# Designing a minibinder against a Roseivirga lipocalin-like protein

The target is a lipocalin-like domain-containing protein from Roseivirga, possibly a single domain of it. The binding site combines strands and a short helical stretch, both bearing nonpolar side chains, with loops rich in acidic residues.

Target sequence: MKLTKLLFFGLALCAMSSCSKTNNAEFIIGEWYNESMIVTIDHGKPEETAFKVPIGSWEEILGIKPILTTYTIDGNYTSIYTDLSGEVSMETFGTWEVKGDSIYLTENDITTAYKFVWMDGKAEFTGFLDWDEDGLPDDLYSGIQIKK

Starting binder, 72 residues: ESLEEQVAASLPSPRAARRFRLLVRLREALRTGDDSDPEVAAKRRRYPGAYYFAEGLYRYYVREYLRRKRAQ

Computed backbone of the complex, before any changes:
């Protein structure tokens, strides 16, 4: 077989299917902090509106420090919530699993899926939330987190 | 009569009003430390991080209500 044909077929197929999936899980492992977020309330409806926390405004708008989330190789995560005085006000725990470009977080037997897009040193996490508990996730979350 | 009831009544749907009333209860639970309300407990279990956004979201809804009221 000619070298050109082998490069096209072998490189495209093998690299895309294998390395992508493995690298995504490896990129998640570590410590992450919030940078910004947007919650599009009632997404896709006439009464749609947006709650925004721009870069640099997290503490001012939310009244807490950026949340520290740590993903470990054993499939566990923790989130540490710290108030503006520096005291830990809440810790949450769960499990995580990456499938493709989505991360599945399970806490208290409830699983929430976020699609993520890796950027240099950051990632955007996007998911739908069900605020009114009717089984219809009506609010679109989009958050940027920085990997330490 | 209360500001919170005025805001809830001004919202465009029963779903939006229910969401806002839940935010008010989440704020109160955070202030008092009382987690006995089953609906508050369920929301915290489903969206544990959103629990701490309650103050920001509450202020957003109140500000939007006051802005709309002045525009009338």
């Amino acid at each position: 077989m000619k070298l050109t044909k082998l490069l096209f077929f072998g490189l495209a197929l093998c690299a895309m299917s294998s390395c992508s999936k493995t690298n995504n899980a490896e990129f998640i492992i570590g410590e992450w902090y919030n940078e910004s977020m947007i919650v599009t309330i009632d997404h896709g409806k006439p009464e749609e509106t947006a709650f925004k926390v721009p870069i640099g405004s997290w503490e001012e708008i939310l009244g807490i420090k950026p949340i520290l989330t740590t993903y470990t190789i054993d499939g566990n995560y923790t989130s540490i919530y710290t108030d503006l005085s520096g005291e830990v006000s809440m810790e949450t725990f769960g499990t995580w699993e990456v499938k493709g470009d989505s991360i599945y977080l399970t806490e208290n037997d409830i699983t929430t899926a976020y699609k993520f897009v890796w950027m240099d040193g950051k990632a955007e996490f996007t998911g739908f939330l069900d605020w009114d508990e009717d089984g219809l996730p009506d609010d679109l979350y989009s958050g940027i987190q920085i990997k330490k | 009569e209360s500001l919170e009831e005025q805001v809830a009544a001004s919202l465009p749907s029963p779903r939006a009003a229910r969401r806002f009333r839940l935010l008010v209860r989440l704020r109160e639970a955070l202030r008092t430390g009382d987690d006995s309300d089953p609906e508050v407990a369920a929301k915290r279990r489903r969206y544990p991080g959103a629990y701490y956004f309650a103050e920001g979201l509450y202020r957003y809804y109140v500000r939007e209500y006051l802005r709309r009221k002045r525009a009338q």

All structures and outcomes here are computed predictions, with no measured affinities behind them. Each mutant is compared with the template, the best design up to that point. Substitutions are always in the binder, and three-letter names refer to the target unless marked as the binder's.

## The acidic loops and the strand edge

What follows from changing arginine 19 to tyrosine, tyrosine 47 to histidine, leucine 57 to phenylalanine and tyrosine 60 to histidine? In helix 2, the arginine pairs with Asp42 and Asp139. Loop residue 47 hydrogen-bonds to the Asp130 backbone. In helix 4, the leucine touches Phe51 and Trp131, while tyrosine 60 lies against Ile41, Thr49, Ala50 and Phe51.

The modelled interaction gets much stronger, and this mutant becomes the template. Tyrosine 19 meets Ile41, Trp131 and Asp132, histidine 47 has no lasting partner, and histidine 60 preserves a hydrogen bond to Thr49. Phenylalanine 57 adds Val39 and Ile41, plausibly filling the nonpolar surface better, though no substitution can be credited alone.

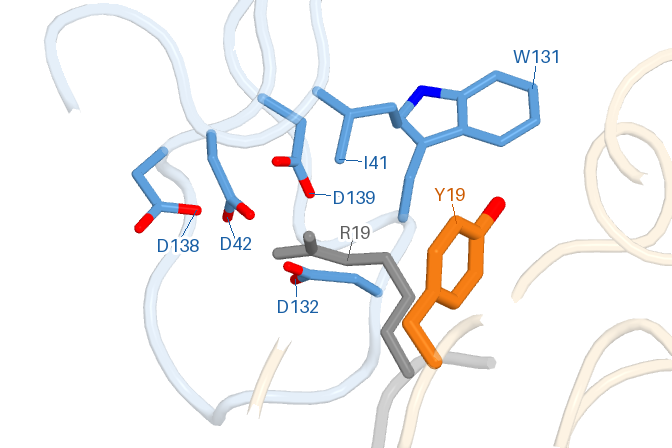
Arginine 19 to tyrosine near Asp42, Trp131 and Asp139, with the old side chain gray, the new one orange and target residues blue. Here and below, any dashes link polar atoms that lie close in one sampled model; the text goes by what most predictions agree on, which may be fewer bonds.

What about proline 12 to asparagine with tyrosine 61 to histidine? The proline, in a loop, rests on Glu47, and the helix 4 tyrosine on Thr49.

The modelled interaction weakens sharply, so the template stays. Both replacements only graze those partners, and the binder's Ser13 and Arg15 lose their polar bonds to Glu47. These modest shifts hardly explain so large a drop.

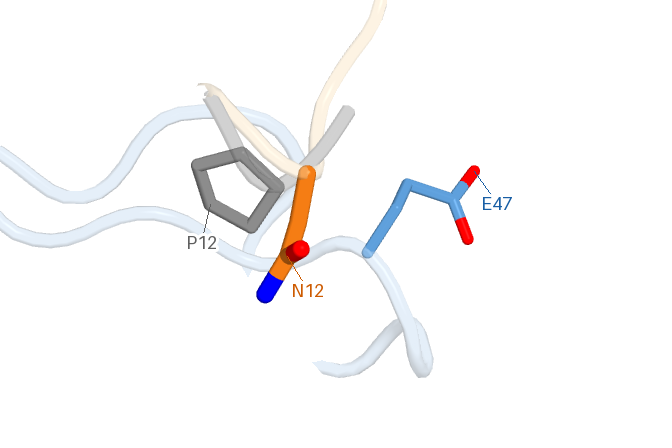
Proline 12 to asparagine beside Glu47, with the old binder overlaid on the new pose.

How does proline 12 to asparagine fare alongside tyrosine 19 to arginine and lysine 43 to leucine? The proline touches Glu47, and the tyrosine Ile41, Trp131 and Asp132. The helix 3 lysine bonds to Glu133 and the Trp131 backbone.

A stronger modelled interaction results, and all these substitutions are carried forward. Arginine 19 forms salt bridges with Asp42, Asp132 and Asp139 while leaning on Trp131. Leucine 43 lies against Asp132 and Glu133, and asparagine 12 has no stable contact. A positive charge probably suits this acidic cluster better than a ring.

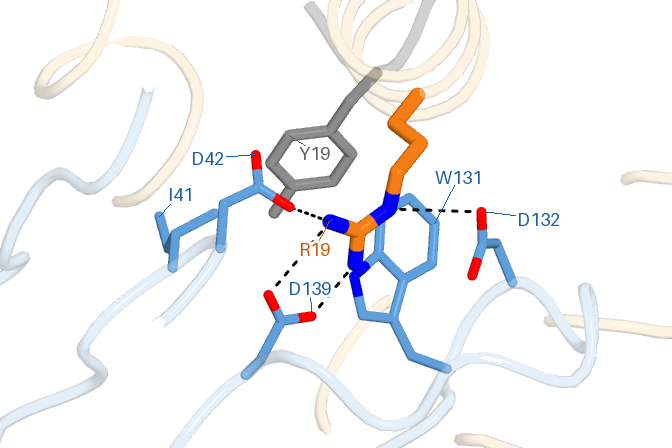
Tyrosine 19 to arginine among Asp42, Trp131, Asp132 and Asp139.

## The nonpolar face and its rim

What happens with histidine 47 to tyrosine, tyrosine 52 to arginine, phenylalanine 53 to tyrosine and histidine 60 to tyrosine? Histidine 47 now bonds to Glu133, and histidine 60 to Thr49. In helix 4, tyrosine 52 touches Ile64, Tyr81, Ser89 and Met90, and phenylalanine 53 sits among Met37, Trp58, Leu62, Ile64 and Ile67.

The modelled interaction is far weaker, with no reliable placement of the binder, and the mutant is dropped. Bringing a charge and a hydroxyl into largely nonpolar surroundings may be costly.

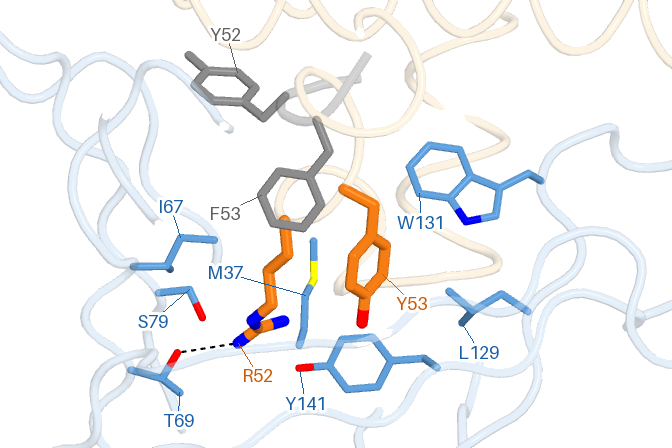
Phenylalanine 53 to tyrosine and tyrosine 52 to arginine, shown with Met37, Ile67 and Trp131.

What comes of leucine 22 to phenylalanine, histidine 60 to serine and tyrosine 61 to phenylalanine? The helix 2 leucine touches Trp131, the histidine Thr49 and Phe51, and the tyrosine Ile41 and Thr49.

The template stays, as the modelled interaction falls steeply and the binder's position becomes uncertain. Serine may be too short to replace histidine, or the larger residue 22 may crowd Trp131.

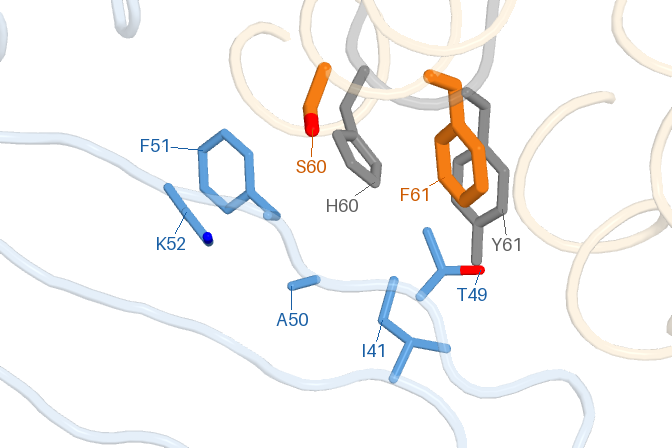
Histidine 60 to serine and tyrosine 61 to phenylalanine near Ile41, Thr49 and Phe51.

What is the effect of leucine 43 to glutamate, arginine 46 to tyrosine and tyrosine 52 to glutamine? The leucine touches Asp132 and Glu133. The arginine, also in helix 3, lies on Ile110 and pairs with Glu133, while the tyrosine hydrogen-bonds to Ser89.

The modelled interaction is essentially unchanged, and the template is kept. Glutamate 43 sits near the like-charged Glu133, tyrosine 46 meets Asn108 and Ile110, and glutamine 52 retains Tyr81 and Met90. The Ser89 bonds seem dispensable here, although gains and losses may cancel.

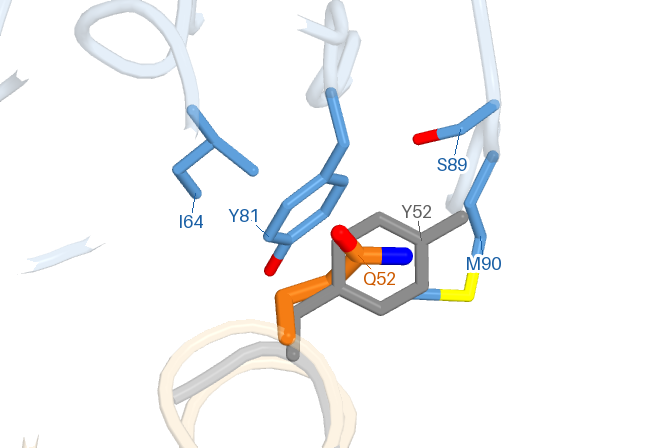
Tyrosine 52 to glutamine beside Ile64, Tyr81, Ser89 and Met90.

How do arginine 19 to leucine, tyrosine 52 to arginine and glycine 56 to phenylalanine work together? The arginine binds the aspartate cluster, the tyrosine covers Tyr81 and Met90, and the helix 4 glycine skims Phe51 and Ile61.

This mutant is discarded: its modelled interaction is much weaker and its orientation doubtful. Leucine cannot make salt bridges, and a ring may not fit where glycine allows a close approach. Arginine 52 is again a suspect.

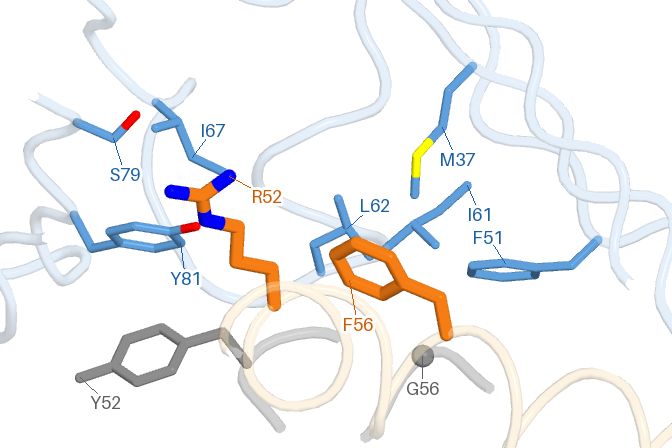
Tyrosine 52 to arginine and glycine 56 to phenylalanine near Phe51, Ile61 and Tyr81, overlaid on the earlier design's pose.

What about arginine 59 to asparagine with tyrosine 61 to histidine? Both lie in helix 4, the arginine just brushing Glu60 and the tyrosine resting on Ile41 and Thr49.

The modelled interaction gets stronger, and both substitutions enter the template. Asparagine 59 has no regular partner, and histidine 61 only grazes Ile41 and Thr49, so contacts do not explain the gain. Histidine 61, like asparagine 12, has now fared differently in different company.

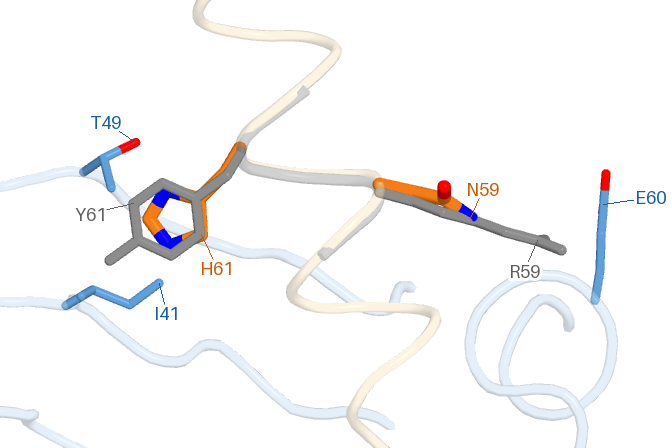
Tyrosine 61 to histidine and arginine 59 to asparagine, with Ile41, Thr49 and Glu60.

## Around Phe51 and Trp131

Where do arginine 46 to leucine, alanine 50 to leucine and phenylalanine 57 to tryptophan lead? The arginine touches Ile110 and Glu133, the helix 4 alanine Trp131, and the phenylalanine Val39, Ile41 and Phe51.

The modelled interaction gets weaker, so none is adopted. Leucine 46 gives up the salt bridge but gains a backbone bond to Asn108, and leucine 50 stays on Trp131. Tryptophan 57 loses Val39 and reaches Trp131 and Asp139. The added bulk may fit less well.

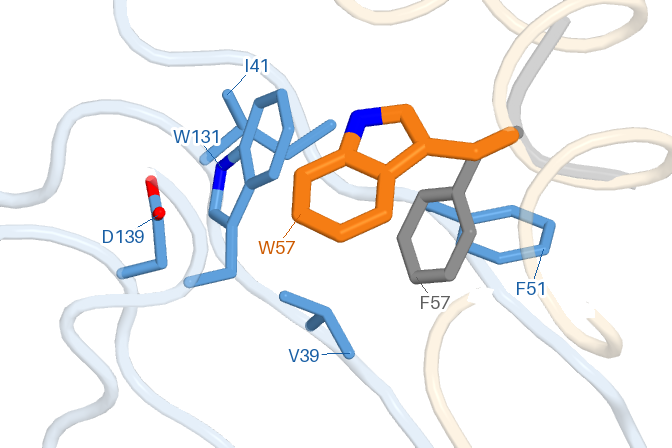
Phenylalanine 57 to tryptophan among Val39, Ile41, Phe51, Trp131 and Asp139.

What if phenylalanine 57 to valine accompanies histidine 60 to tyrosine? Both original residues touch Phe51, and the histidine also bonds to Thr49.

The modelled interaction drops heavily, no dependable arrangement emerges, and the template stands. Valine probably leaves a gap over Val39 and Ile41. Tyrosine 60 made good contacts in the starting design, which points suspicion toward position 57.

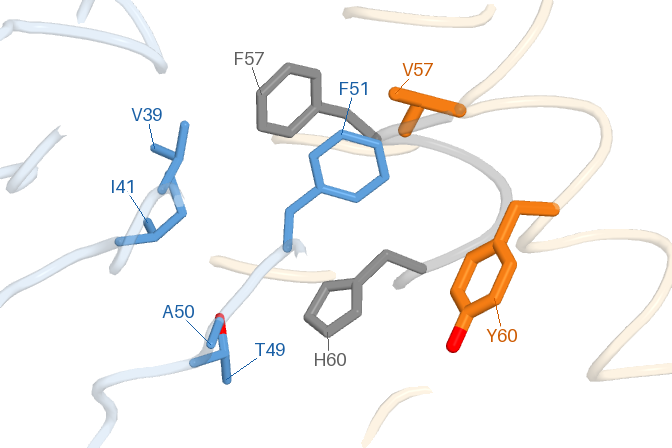
Phenylalanine 57 to valine and histidine 60 to tyrosine near Val39, Ile41, Thr49 and Phe51.

What results from leucine 26 to phenylalanine, arginine 46 to alanine, proline 48 to histidine and tyrosine 52 to tryptophan? The helix 2 leucine touches Trp131, and the arginine Ile110 and Glu133. The proline, opening helix 4, shares Tyr81 with the tyrosine.

A far weaker modelled interaction, with uncertain geometry, rules this mutant out. Larger rings may crowd Trp131 and Tyr81, but the causes cannot be separated.

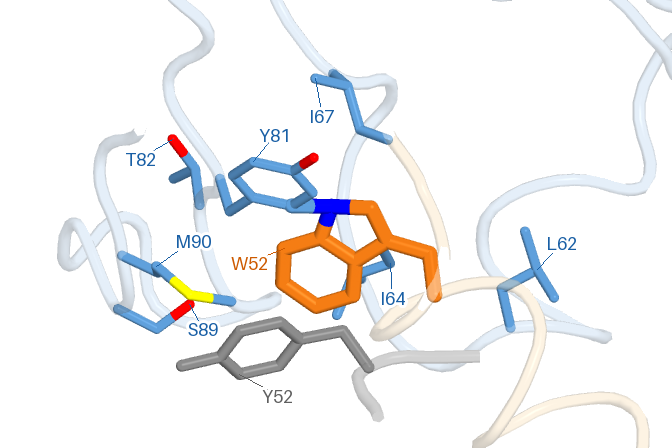
Tyrosine 52 to tryptophan near Ile64, Tyr81, Ser89 and Met90.

## The Met37 pocket and the flanking loops

How about arginine 44 to threonine with phenylalanine 53 to tryptophan? The helix 3 arginine lightly touches Ser89 and Met90, while the phenylalanine fills the pocket between Met37 and Leu62.

The modelled interaction weakens greatly, and the template remains. Neither replacement holds a lasting contact, and the binder's His47 and Ala50 leave Trp131. Tryptophan may be too large for the pocket.

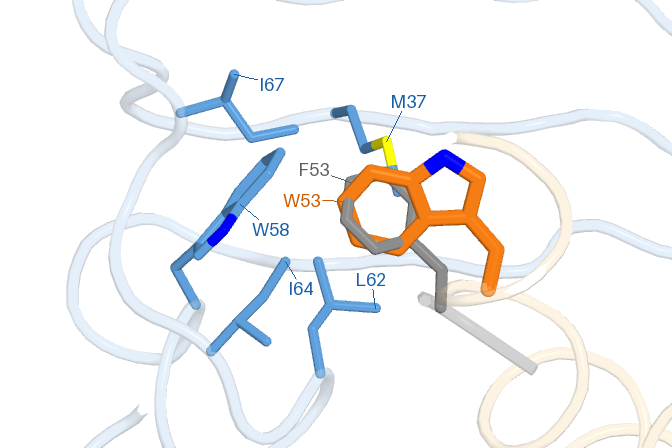
Phenylalanine 53 to tryptophan beside Met37, Trp58, Leu62, Ile64 and Ile67.

What follows from asparagine 12 to leucine, alanine 16 to glutamine, phenylalanine 53 to glycine and phenylalanine 57 to histidine? The asparagine and the helix 2 alanine both graze Glu47. The phenylalanines cover the Met37 pocket and the Val39 patch.

The mutant is set aside, with a much weaker modelled interaction and no trustworthy placement. Glycine would empty the pocket and could loosen helix 4, while histidine makes position 57 more polar.

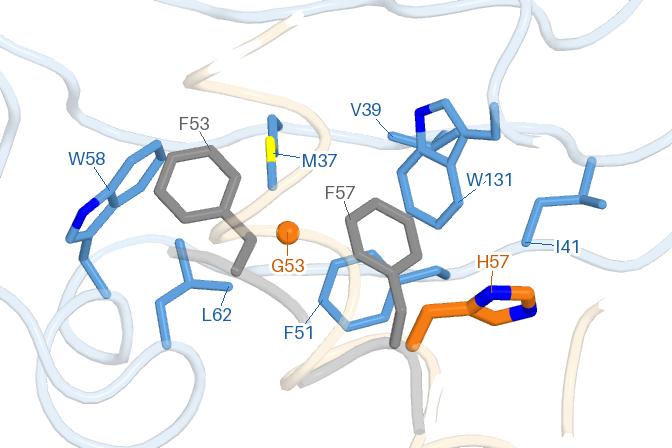
Phenylalanine 53 to glycine and phenylalanine 57 to histidine, with Met37, Val39, Phe51 and Leu62.

What do histidine 47 to glutamate and tyrosine 52 to phenylalanine do? The histidine lies on Trp131 and bonds to Glu133, and the tyrosine bonds to the Ser89 backbone.

The modelled interaction gets far weaker, leaving the template in place. The binder shifts, and glutamate 47 only brushes Trp131. Phenylalanine 52 keeps the packing without the hydrogen bond. Since the glutamine 52 mutant also lacked that bond at no net cost, a negative charge near the acidic loop is the likelier cause.

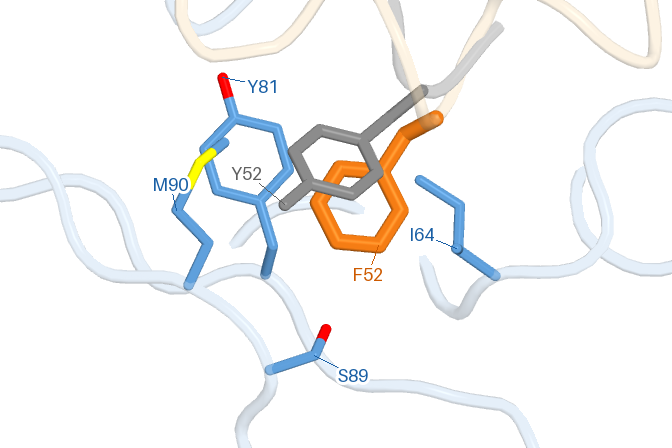
Tyrosine 52 to phenylalanine against Ile64, Tyr81, Ser89 and Met90.

What happens with arginine 15 to valine and phenylalanine 57 to tyrosine? The helix 2 arginine pairs with Asp42, Asp134 and Asp138 and bonds to the Leu136 backbone. The phenylalanine covers Val39, Ile41 and Phe51.

A large loss in the modelled interaction means neither is kept. The binder moves, and valine 15 scarcely reaches Asp134. Tyrosine 57 loses Val39 and bonds to Asp139, which the binder's Arg19 releases. Disruption of the salt bridges probably outweighs the new bond.

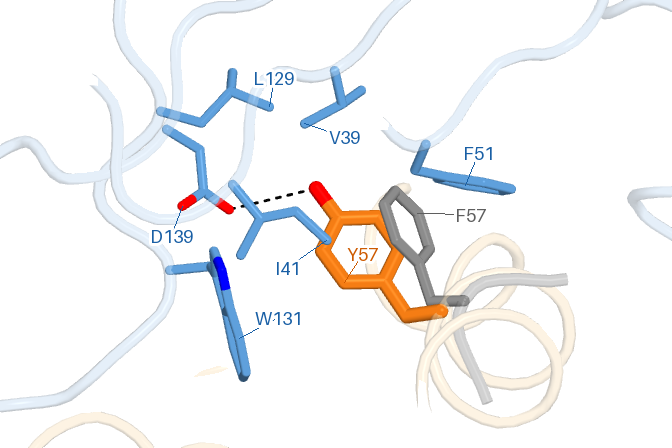
Phenylalanine 57 to tyrosine near Val39, Phe51, Trp131 and Asp139.

How do arginine 46 to alanine, proline 48 to arginine and phenylalanine 53 to leucine fare? The arginine touches Ile110 and Glu133, the proline Tyr81, and the phenylalanine the Met37 pocket.

The modelled interaction is much weaker, and the template holds. Alanine 46 makes only glancing contacts, and arginine 48 meets Thr92. Leucine 53 retains only Met37, suggesting that it underfills the pocket.

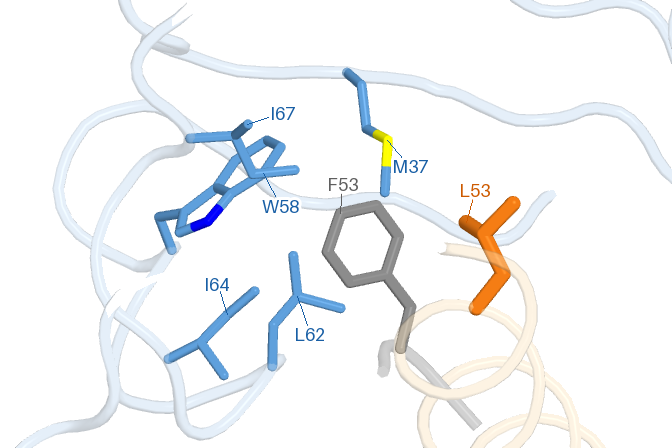
Phenylalanine 53 to leucine among Met37, Trp58, Leu62, Ile64 and Ile67.

What about asparagine 12 to glutamine, serine 13 to glutamine and phenylalanine 53 to tryptophan? The asparagine skims Pro46 and Glu47, the neighbouring serine hydrogen-bonds to Glu47, and the phenylalanine occupies its pocket.

The modelled interaction weakens severely, and the mutant is dropped. Glutamine 12 finds no stable partner, and glutamine 13 touches Glu47 without the hydrogen bond. Tryptophan 53 keeps Met37 but turns toward Leu129 and Tyr141, again suggesting a poor fit.

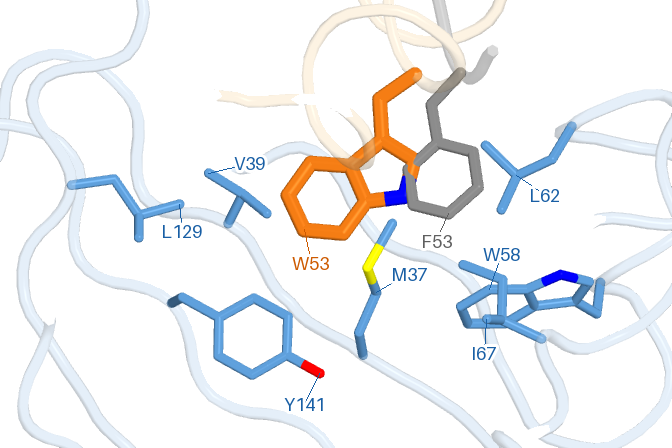
Phenylalanine 53 to tryptophan with Met37, Leu62, Leu129 and Tyr141.

## What this target wants from a binder

The best design is the template that gained asparagine 59 and histidine 61. Its modelled interaction is far stronger than the starting binder's, and its interface is confidently predicted.

Final sequence: ESLEEQVAASLNSPRAARRFRLLVRLREALRTGDDSDPEVAALRRRHPGAYYFAEGFYNHHVREYLRRKRAQ

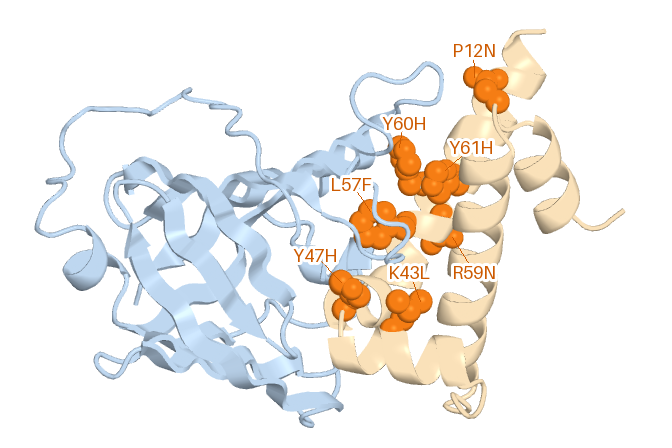
The final complex, with the target pale blue, the binder pale orange and side chains that differ from the start as orange spheres.

The predictions favor a nonpolar core on helix 4. Phenylalanine 53 fills the pocket of Met37, Trp58, Leu62, Ile64 and Ile67, and phenylalanine 57 covers Val39, Ile41 and Phe51. Tyrosine 52 lies on Tyr81 and Met90, though glutamine appears tolerable there. Leucines 22, 23 and 26 and alanine 50 surround Trp131.

Toward the acidic loops, the predictions favor arginines at 15, 18 and 19 for the aspartates, with arginine 46 and histidine 47 facing Glu133. Neutral polar groups serve the rim: serine 13 bonds to Glu47, and histidine 60 to Thr49.

They disfavor resizing or adding polarity to the rings at 53 and 57, arginine at 52, an acid at 47, and nonpolar replacements for arginines 15 and 19. Because every mutant combines substitutions, each of these preferences remains an inference.